The starting design was a nanobody of 118 residues, set against a nuclear transport factor 2 family protein from Rothia. Nothing was tested at the bench: all structures and effects on binding were computed.

Target sequence: MTPDQKLATRFEELIGYIGENNQHLIIEFLTGDFQLTLPNGAVKTAQEWIDDLDEDLFDLDEATLEDIATTAAEETGSATAQVQLVGTAYEQDVTGPHRFEATFTWTFSDWFIKSLKIIRV

Starting design: EVQLVESGGGLVQPGRSLTLSCAASGFPRPVQNAGWYRQAPGKQRELVAAIIFRKITYADSVKGRFTISRDNAKNSIYLQMNSLRPEDTALYYCAAVDKTPDDDKEYWGQGTQVTVSS

Modelled complex:
Amino acid sequence: MTPDQKLATRFEELIGYIGENNQHLIIEFLTGDFQLTLPNGAVKTAQEWIDDLDEDLFDLDEATLEDIATTAAEETGSATAQVQLVGTAYEQDVTGPHRFEATFTWTFSDWFIKSLKIIRV
Amino acid sequence: EVQLVESGGGLVQPGRSLTLSCAASGFPRPVQNAGWYRQAPGKQRELVAAIIFRKITYADSVKGRFTISRDNAKNSIYLQMNSLRPEDTALYYCAAVDKTPDDDKEYWGQGTQVTVSS
Repeated sequence: MTPDQKLATRFEELIGYIGENNQHLIIEFLTGDFQLTLPNGAVKTAQEWIDDLDEDLFDLDEATLEDIATTAAEETGSATAQVQLVGTAYEQDVTGPHRFEATFTWTFSDWFIKSLKIIRV
Repeated sequence: EVQLVESGGGLVQPGRSLTLSCAASGFPRPVQNAGWYRQAPGKQRELVAAIIFRKITYADSVKGRFTISRDNAKNSIYLQMNSLRPEDTALYYCAAVDKTPDDDKEYWGQGTQVTVSS
């Protein structure tokens, strides 16, 4: 599998794990300098997001992938996806269509996510 | 400026141990995403071990013998090498992929030589 082909697969896997609130699998995608940007503009570090998942502060029932586009360069990648969410995050209902925008780095023979922005559409 | 400086290499007999250290400086935060590569003469550079946030990966040839660790207070990454074999002889490089204000790129040290010989 080429790096280009693997990027889309990894992003799809991550979106699935996010929809399941599976912090144990989500954590394996993250770089230590990862940042999550929420629909309200708030930013979470990797550790903050994982702790929040463990405490059910970020708590989705469902994430349905409807569209995905990726661009992979030699050691960097970017991805966007249209994702239908069901659930709550930080006591707010986030049910509805969202766009996920992500950047990745290719290292150690795999893609790791460096940023994720979740945008309400 | 960002720097990675390896130390701890040397000449050792088979079956002995060495600890490699990689001191990082110039990063805005302690390095979280780093690894060790090695290159023997006439061979391609290969991954030995990596620690990306909390995920640790080892090459099959070193599993059970080598351990990677990170010390955030010292901003250092270590490779403990036990039960060394002649085929572990190589130039060992530290690498880091932590984000800096300048750009998204890989940072490499100059390497430290490990020689395992009778």

Residues are numbered sequentially along each chain, not by an antibody scheme. The binder's Tyr37, Leu47, Ala50 and Ile52 gathered around Phe108 in a target loop. In CDR2, Phe53 lay against target Ile27, Leu30, Thr31, Gly32 and Ala46, while Arg54 reached target Gln47. Asn33 in CDR1 hydrogen-bonded to target Gly32 and Asp33, and Asp104 in CDR3 formed a salt bridge with target Lys114.

With Glu106 to Leu introduced in CDR3, the predicted affinity of the first mutant fell. The glutamate had sat near the like charge of target Glu75, but replacing it left the binder without a reliable placement, so no new contacts could explain the loss. The starting design was kept.

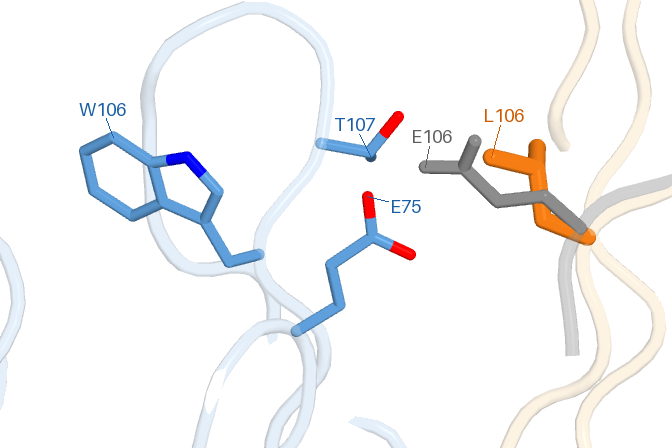
Glu106 to Leu on the earlier pose, near target Glu75, Trp106 and Thr107, with the old side chain gray, the new one orange and target residues blue. Throughout, dashed lines are the polar contacts of just the one model drawn; only those that persist from model to model count as bonds in the text.

With Ile52 to Val in CDR2, the target was predicted to be held more tightly. Valine, one carbon smaller, still touched target Thr31, Phe108 and Phe112. Binder Lys55 gained a salt bridge with target Asp110, while binder Val97 left target Thr107, suggesting that the interface had settled a little differently. This mutant became the best design so far.

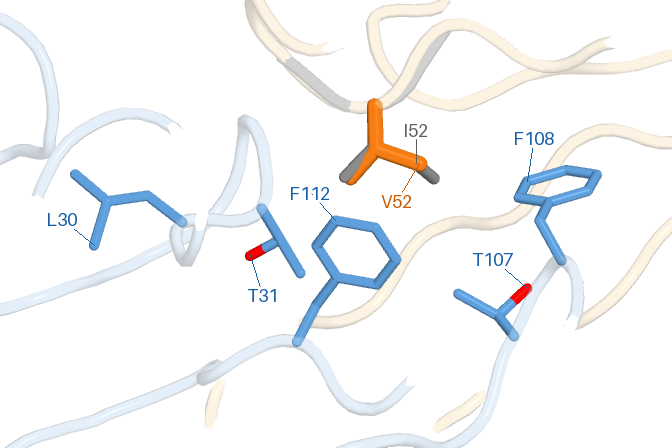
Ile52 to Val beside target Thr31, Phe108 and Phe112.

The binder was next modified through Arg54 to Leu, and its modelled affinity fell. Leucine still rested on target Ile27 but could not replace the arginine's hydrogen bond to Gln47, on a target helix. Binder Phe53 also lost its contact with target Ile27. Arginine was retained.

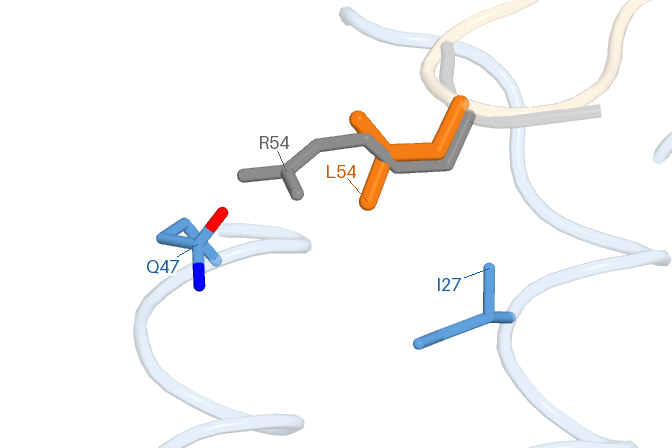
Arg54 to Leu beside target Ile27 and Gln47.

Together, Arg29 to Gly, Ala34 to Met and Lys99 to Ser amounted to a predicted upgrade. In CDR1, position 29 gave up a marginal contact with target Asp33, and position 34 only grazed target Phe108 before and after. In CDR3, Ser99 kept the lysine's contact with target Lys114 and added a backbone hydrogen bond to target Asp33, although binder Val52 left target Thr31. Removing a positive charge beside Lys114 may have helped, but that edit was not isolated. All three were carried forward.

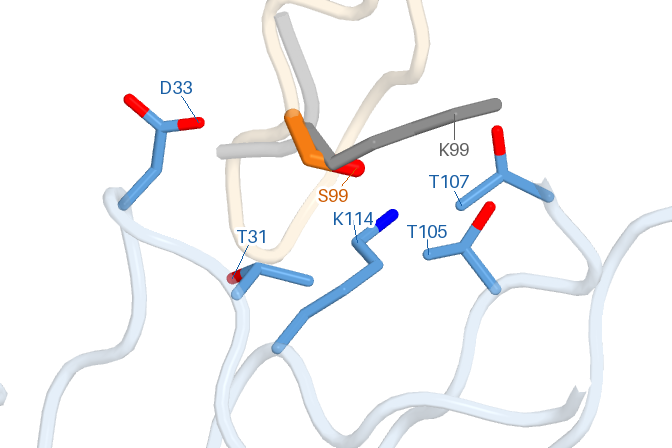
Lys99 to Ser among target Asp33, Thr105, Thr107 and Lys114.

For the mutant combining Arg54 to Ala, Asp98 to Glu and Asp102 to Ser, binding was expected to be weaker than that of the best design so far. Alanine touched target Ile27 but lost the bond to Gln47. Glu98 kept a negative charge while only brushing target Asp33, and position 102 stayed at the fringe of target Lys114. The missing bond echoed the leucine mutant, though the other edits may have contributed.

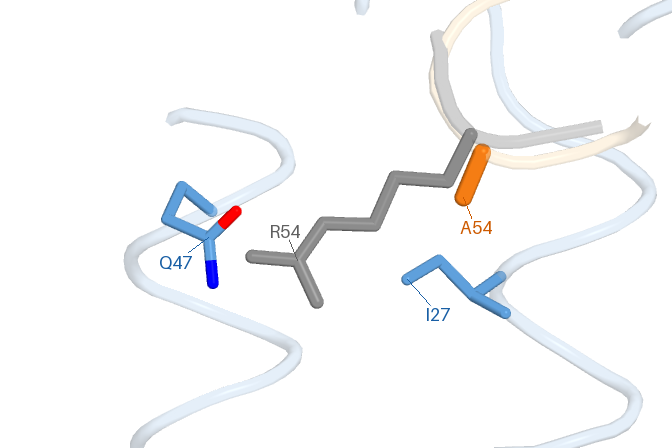
Arg54 to Ala beside target Ile27 and Gln47.

With Pro101 to Asn, Asp103 to Tyr and Asp104 to Gly introduced in CDR3, predicted affinity fell sharply. Asn101 lost the proline's contact with target Ser115, and Gly104 could supply neither the salt bridge to target Lys114 nor the hydrogen bond to Thr105. Tyr103 did lie against Lys114 and bond to it, but the binder shifted, and its Asn33 lost its bonds to target Gly32 and Asp33.

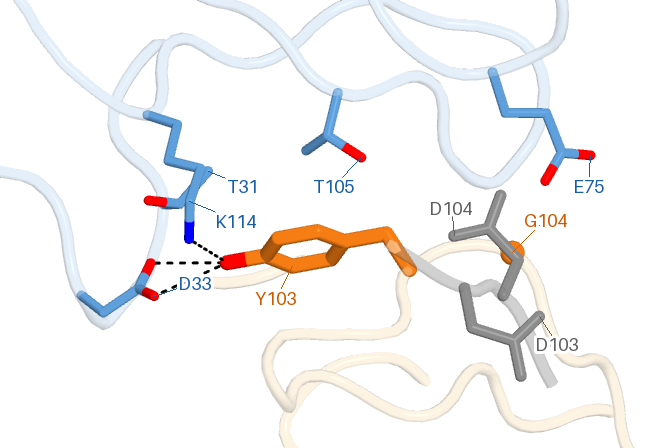
Asp104 to Gly and Asp103 to Tyr near target Glu75, Thr105 and Lys114, with the old binder on the new pose.

Under the reversal Val52 to Ile, the target was predicted to be held more weakly. Both residues touched target Phe108 and Phe112, so the contacts did not explain the difference, but the preference for valine over isoleucine had now appeared in two backgrounds.

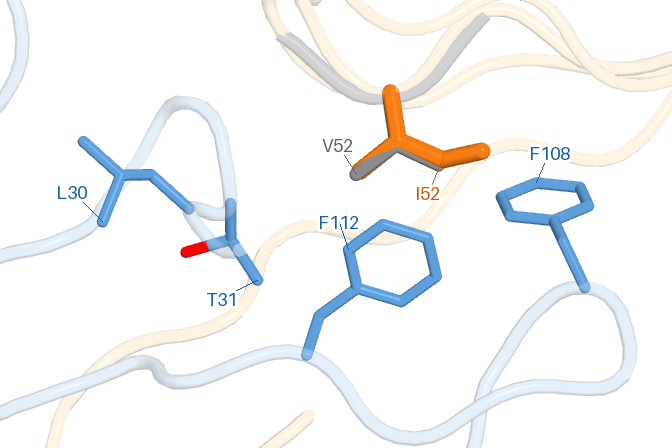
Val52 to Ile beside target Phe108 and Phe112.

The binder was then altered through Lys55 to Ile, Thr100 to Leu and Pro101 to Asp, and its computed affinity dropped steeply. Lys55, although near target Arg10, had lain against target Glu28 and Phe112 and paired with Asp110, a salt bridge that isoleucine cannot form. The backbone of Thr100 had bonded to target Lys114, and Pro101 had touched target Ser115. The mutant could not be placed with confidence, and no single edit could be blamed.

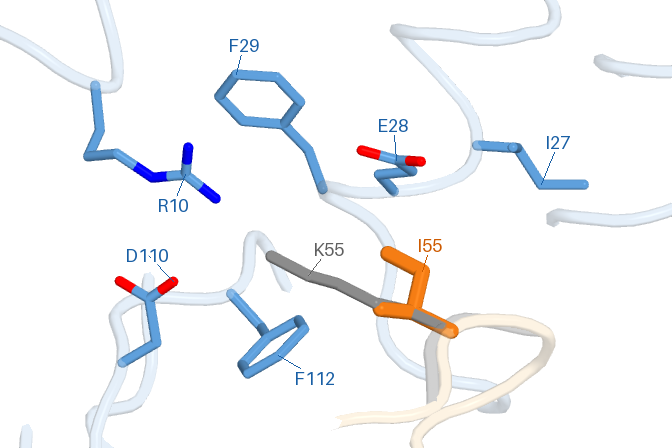
Lys55 to Ile on the earlier pose, near target Arg10, Glu28, Asp110 and Phe112.

Gly29 to Arg counted as a neutral edit for predicted binding. Arginine formed a salt bridge with target Asp33 where glycine had made no lasting contact, but the cost of ordering and desolvating a long side chain may have offset it. The earlier triple mutant therefore probably owed little to this position. Glycine stayed.

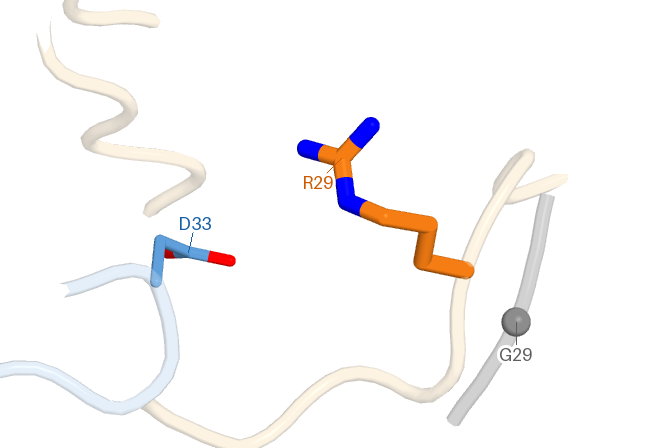
Gly29 to Arg beside target Asp33.

For the Pro101 to Glu mutant, binding was expected to be far weaker than that of the best design so far. Contact with target Ser115 gave way to a backbone hydrogen bond to target Lys114. Despite gains elsewhere, including a salt bridge from binder Lys55 to target Glu28, binder Asn33 and Tyr37 lost their hydrogen bonds to the target. Proline restricts the backbone and may have held CDR3 in a shape that suited the rest of the interface.

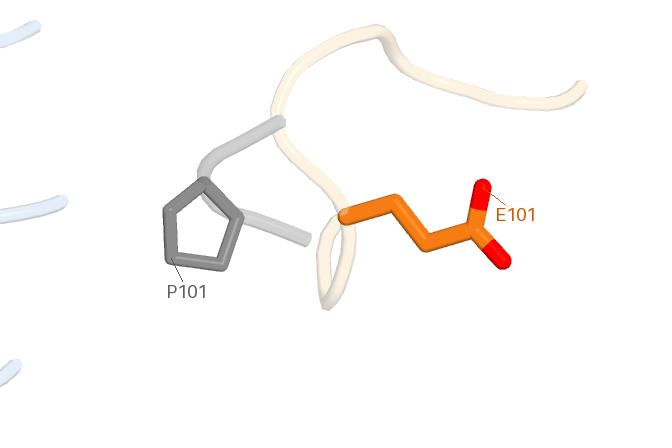
Pro101 to Glu, with the old binder on the new pose and no target residue close enough to draw.

With Asn33 to Tyr, Phe53 to Leu and Ser99 to Ile introduced, modelled affinity fell a long way, and no dependable pose emerged. The edits touched all three binding loops, replacing the amide bonded to target Gly32 and Asp33, the ring lying on target Ile27 and Leu30, and the small polar residue beside target Lys114. Their effects could not be separated.

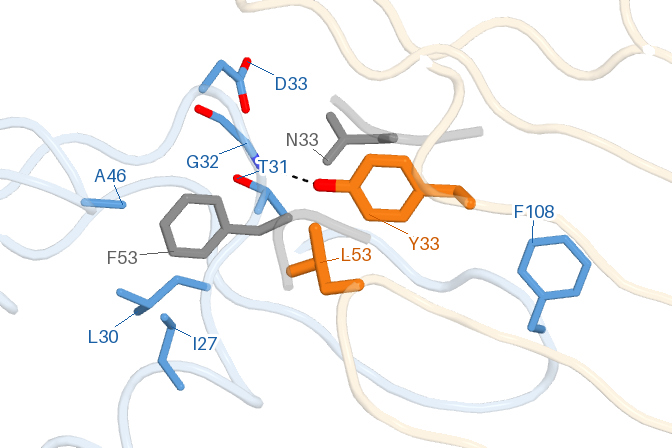
Phe53 to Leu and Asn33 to Tyr near target Ile27, Leu30, Gly32 and Asp33.

With Phe53 to Arg alone, the target was predicted to be held far more weakly. The ring had covered a largely nonpolar patch formed by target Ile27, Leu30, Thr31, Gly32, Ala46 and Gln47. A flexible, charged side chain probably suited that surface poorly, although the mutant's placement was too uncertain to show its contacts.

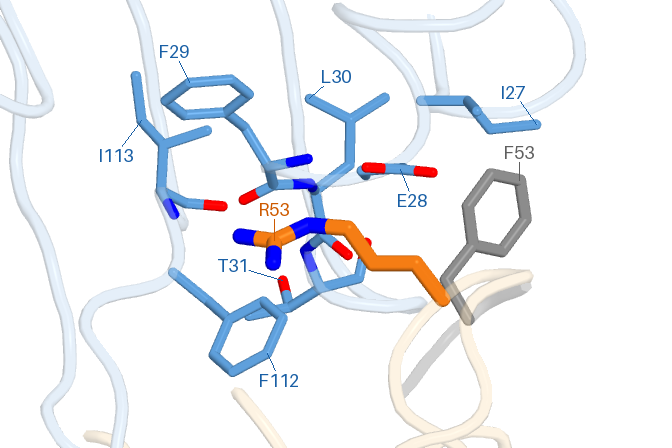
Phe53 to Arg on the earlier pose, near target Ile27, Leu30, Thr31 and Phe112.

The binder was modified through Asn33 to Ser, Pro101 to Glu and Asp103 to Ile, and its predicted affinity fell heavily. Ser33 touched target Phe108 instead of bonding to target Gly32 and Asp33, and neither new CDR3 residue made a steady contact. The pose shifted, taking binder Phe53 off target Ile27 and onto Phe112. Since Pro101 to Glu had been very costly alone, the result said little about the other edits.

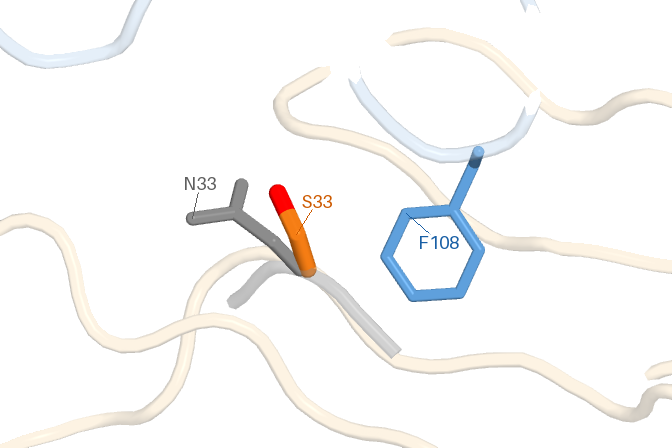
Asn33 to Ser beside target Phe108, with the old binder on the new pose.

Val52 to Tyr was a neutral edit for modelled binding. Tyrosine kept the contacts with target Phe108 and Phe112 and also reached Thr31 and Thr107, while binder Ser99 gained hydrogen bonds to target Asp33 and Lys114. However, binder Gln32 left target Gly32, and binder Asn33 lost its hydrogen bonds. Gains and losses apparently cancelled, and valine was kept.

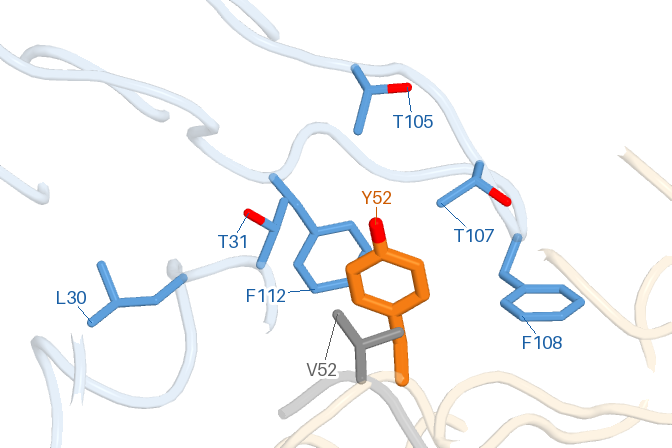
Val52 to Tyr among target Thr31, Thr107, Phe108 and Phe112.

For the Arg54 to Phe mutant, binding was expected to be weaker than that of the best design so far. Like leucine and alanine, phenylalanine touched target Ile27 without bonding to Gln47, which suggested that the arginine's polar tip mattered. Binder Val52 and Val97 gained contact with target Thr107, but CDR1 lost contacts with target Gly32 and Asp33.

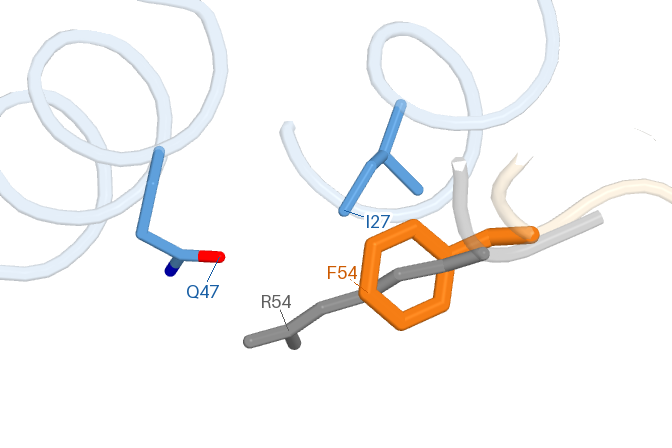
Arg54 to Phe beside target Ile27 and Gln47.

With Ser99 to Tyr introduced, predicted affinity fell. Tyrosine preserved the backbone bond to target Asp33 and the contact with Lys114, spread over target Thr31, Asp33, Thr105 and Thr107, and hydrogen-bonded to Thr107. Only the contact between binder Ala95 and target Phe108 was lost, so the contacts did not readily explain the result.

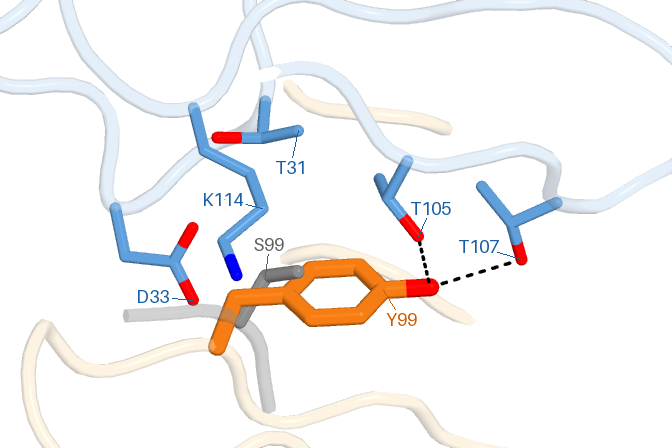
Ser99 to Tyr among target Thr31, Asp33, Thr105, Thr107 and Lys114.

With Asn33 to Asp, the target was predicted to be held more tightly. The binder's new aspartate kept the hydrogen bond to the backbone of target Gly32 and rested against Thr31. Target Asp33 lost its bonds both to this position and to the backbone of binder Ser99. A carboxylate can accept a strong hydrogen bond from a backbone amide, which may have outweighed those losses, though the contacts alone did not account for the gain. This mutant became the best design so far.

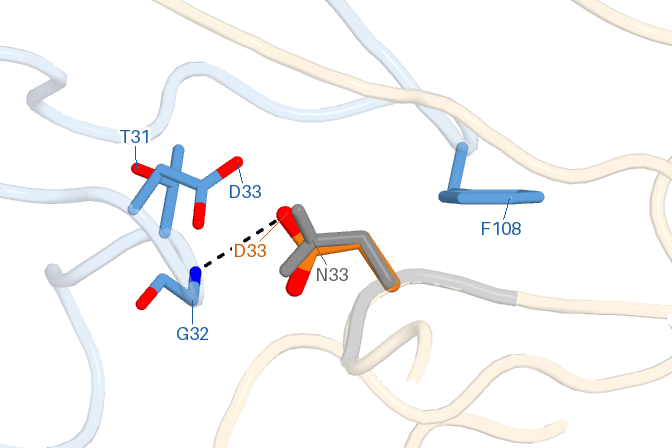
Binder Asn33 to Asp near target Thr31, Gly32, Asp33 and Phe108.

Val52 to Phe was a large downgrade in predicted binding. Valine had fitted against target Phe108 and Phe112, whereas the mutant had no reliable placement. Bulk alone was an incomplete explanation, because tyrosine had been tolerated here. The tyrosine's hydroxyl may have mattered, or the intervening edit at binder position 33.

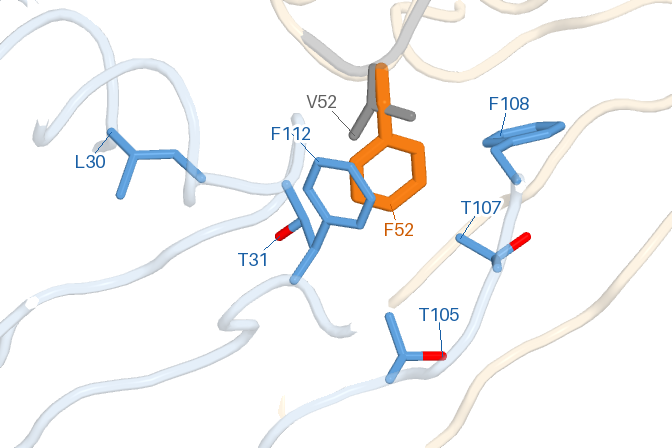
Val52 to Phe among target Thr31, Thr107, Phe108 and Phe112.

The binder was modified through Asp33 to Asn, Arg54 to Phe and Ser99 to Arg, and its computed affinity fell far below that of the best design so far. In a shifted pose, binder Asn33 touched target Phe108 instead of Thr31 and Gly32. Phe54 lost the bond to target Gln47 and spread over Ile27, Leu30, Gly32 and Ala46, while binder Phe53 left target Ile27 and met Phe112. Arg99 lost the contact with target Lys114, perhaps through charge repulsion, and only skimmed Thr105 and Thr107. None of these edits was kept.

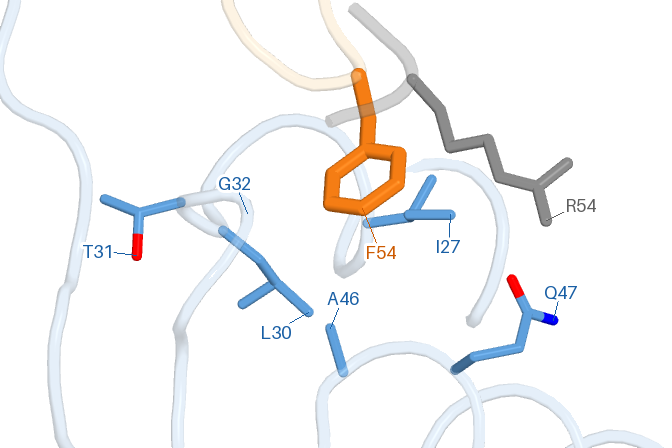
Arg54 to Phe near target Ile27, Leu30, Gly32, Ala46 and Gln47.

The best design overall carried Arg29 to Gly, Asn33 to Asp, Ala34 to Met, Ile52 to Val and Lys99 to Ser. It was predicted to bind far better than the starting design, and its interface was modelled with confidence.

Final design: EVQLVESGGGLVQPGRSLTLSCAASGFPGPVQDMGWYRQAPGKQRELVAAIVFRKITYADSVKGRFTISRDNAKNSIYLQMNSLRPEDTALYYCAAVDSTPDDDKEYWGQGTQVTVSS

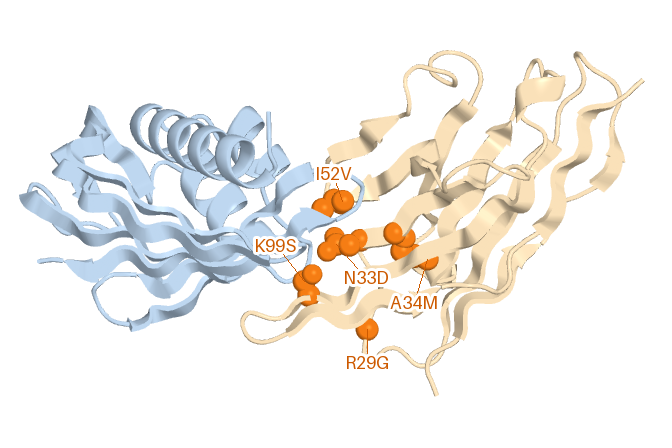
The whole final complex, with the target pale blue, the binder pale orange and side chains that differ from the start as orange spheres.

Against this target, the predictions favored a binder that surrounded target Phe108 with the largely nonpolar Tyr37, Leu47, Ala50, Val52, Ala95 and Val97. In CDR2 they favored valine at 52, phenylalanine at 53 for the patch around target Ile27 and Leu30, and arginine at 54 to bond with target Gln47. In CDR1, aspartate at 33 suited the backbone of target Gly32, and in CDR3, proline was preferred at 101. The support for binder Lys55 opposite target Asp110, and for binder Asp104 opposite target Lys114, came only from contacts and combined edits. Small, polar serine fared best at 99, although only tyrosine was compared with it singly.

The predictions argued against isoleucine or phenylalanine at binder position 52, arginine at 53, nonpolar residues at 54, tyrosine at 99 and glutamate at 101. They also cautioned against judging an edit by its contacts alone: a new salt bridge at 29, broader packing at 99 and removal of a like charge at 106 each failed to improve predicted binding.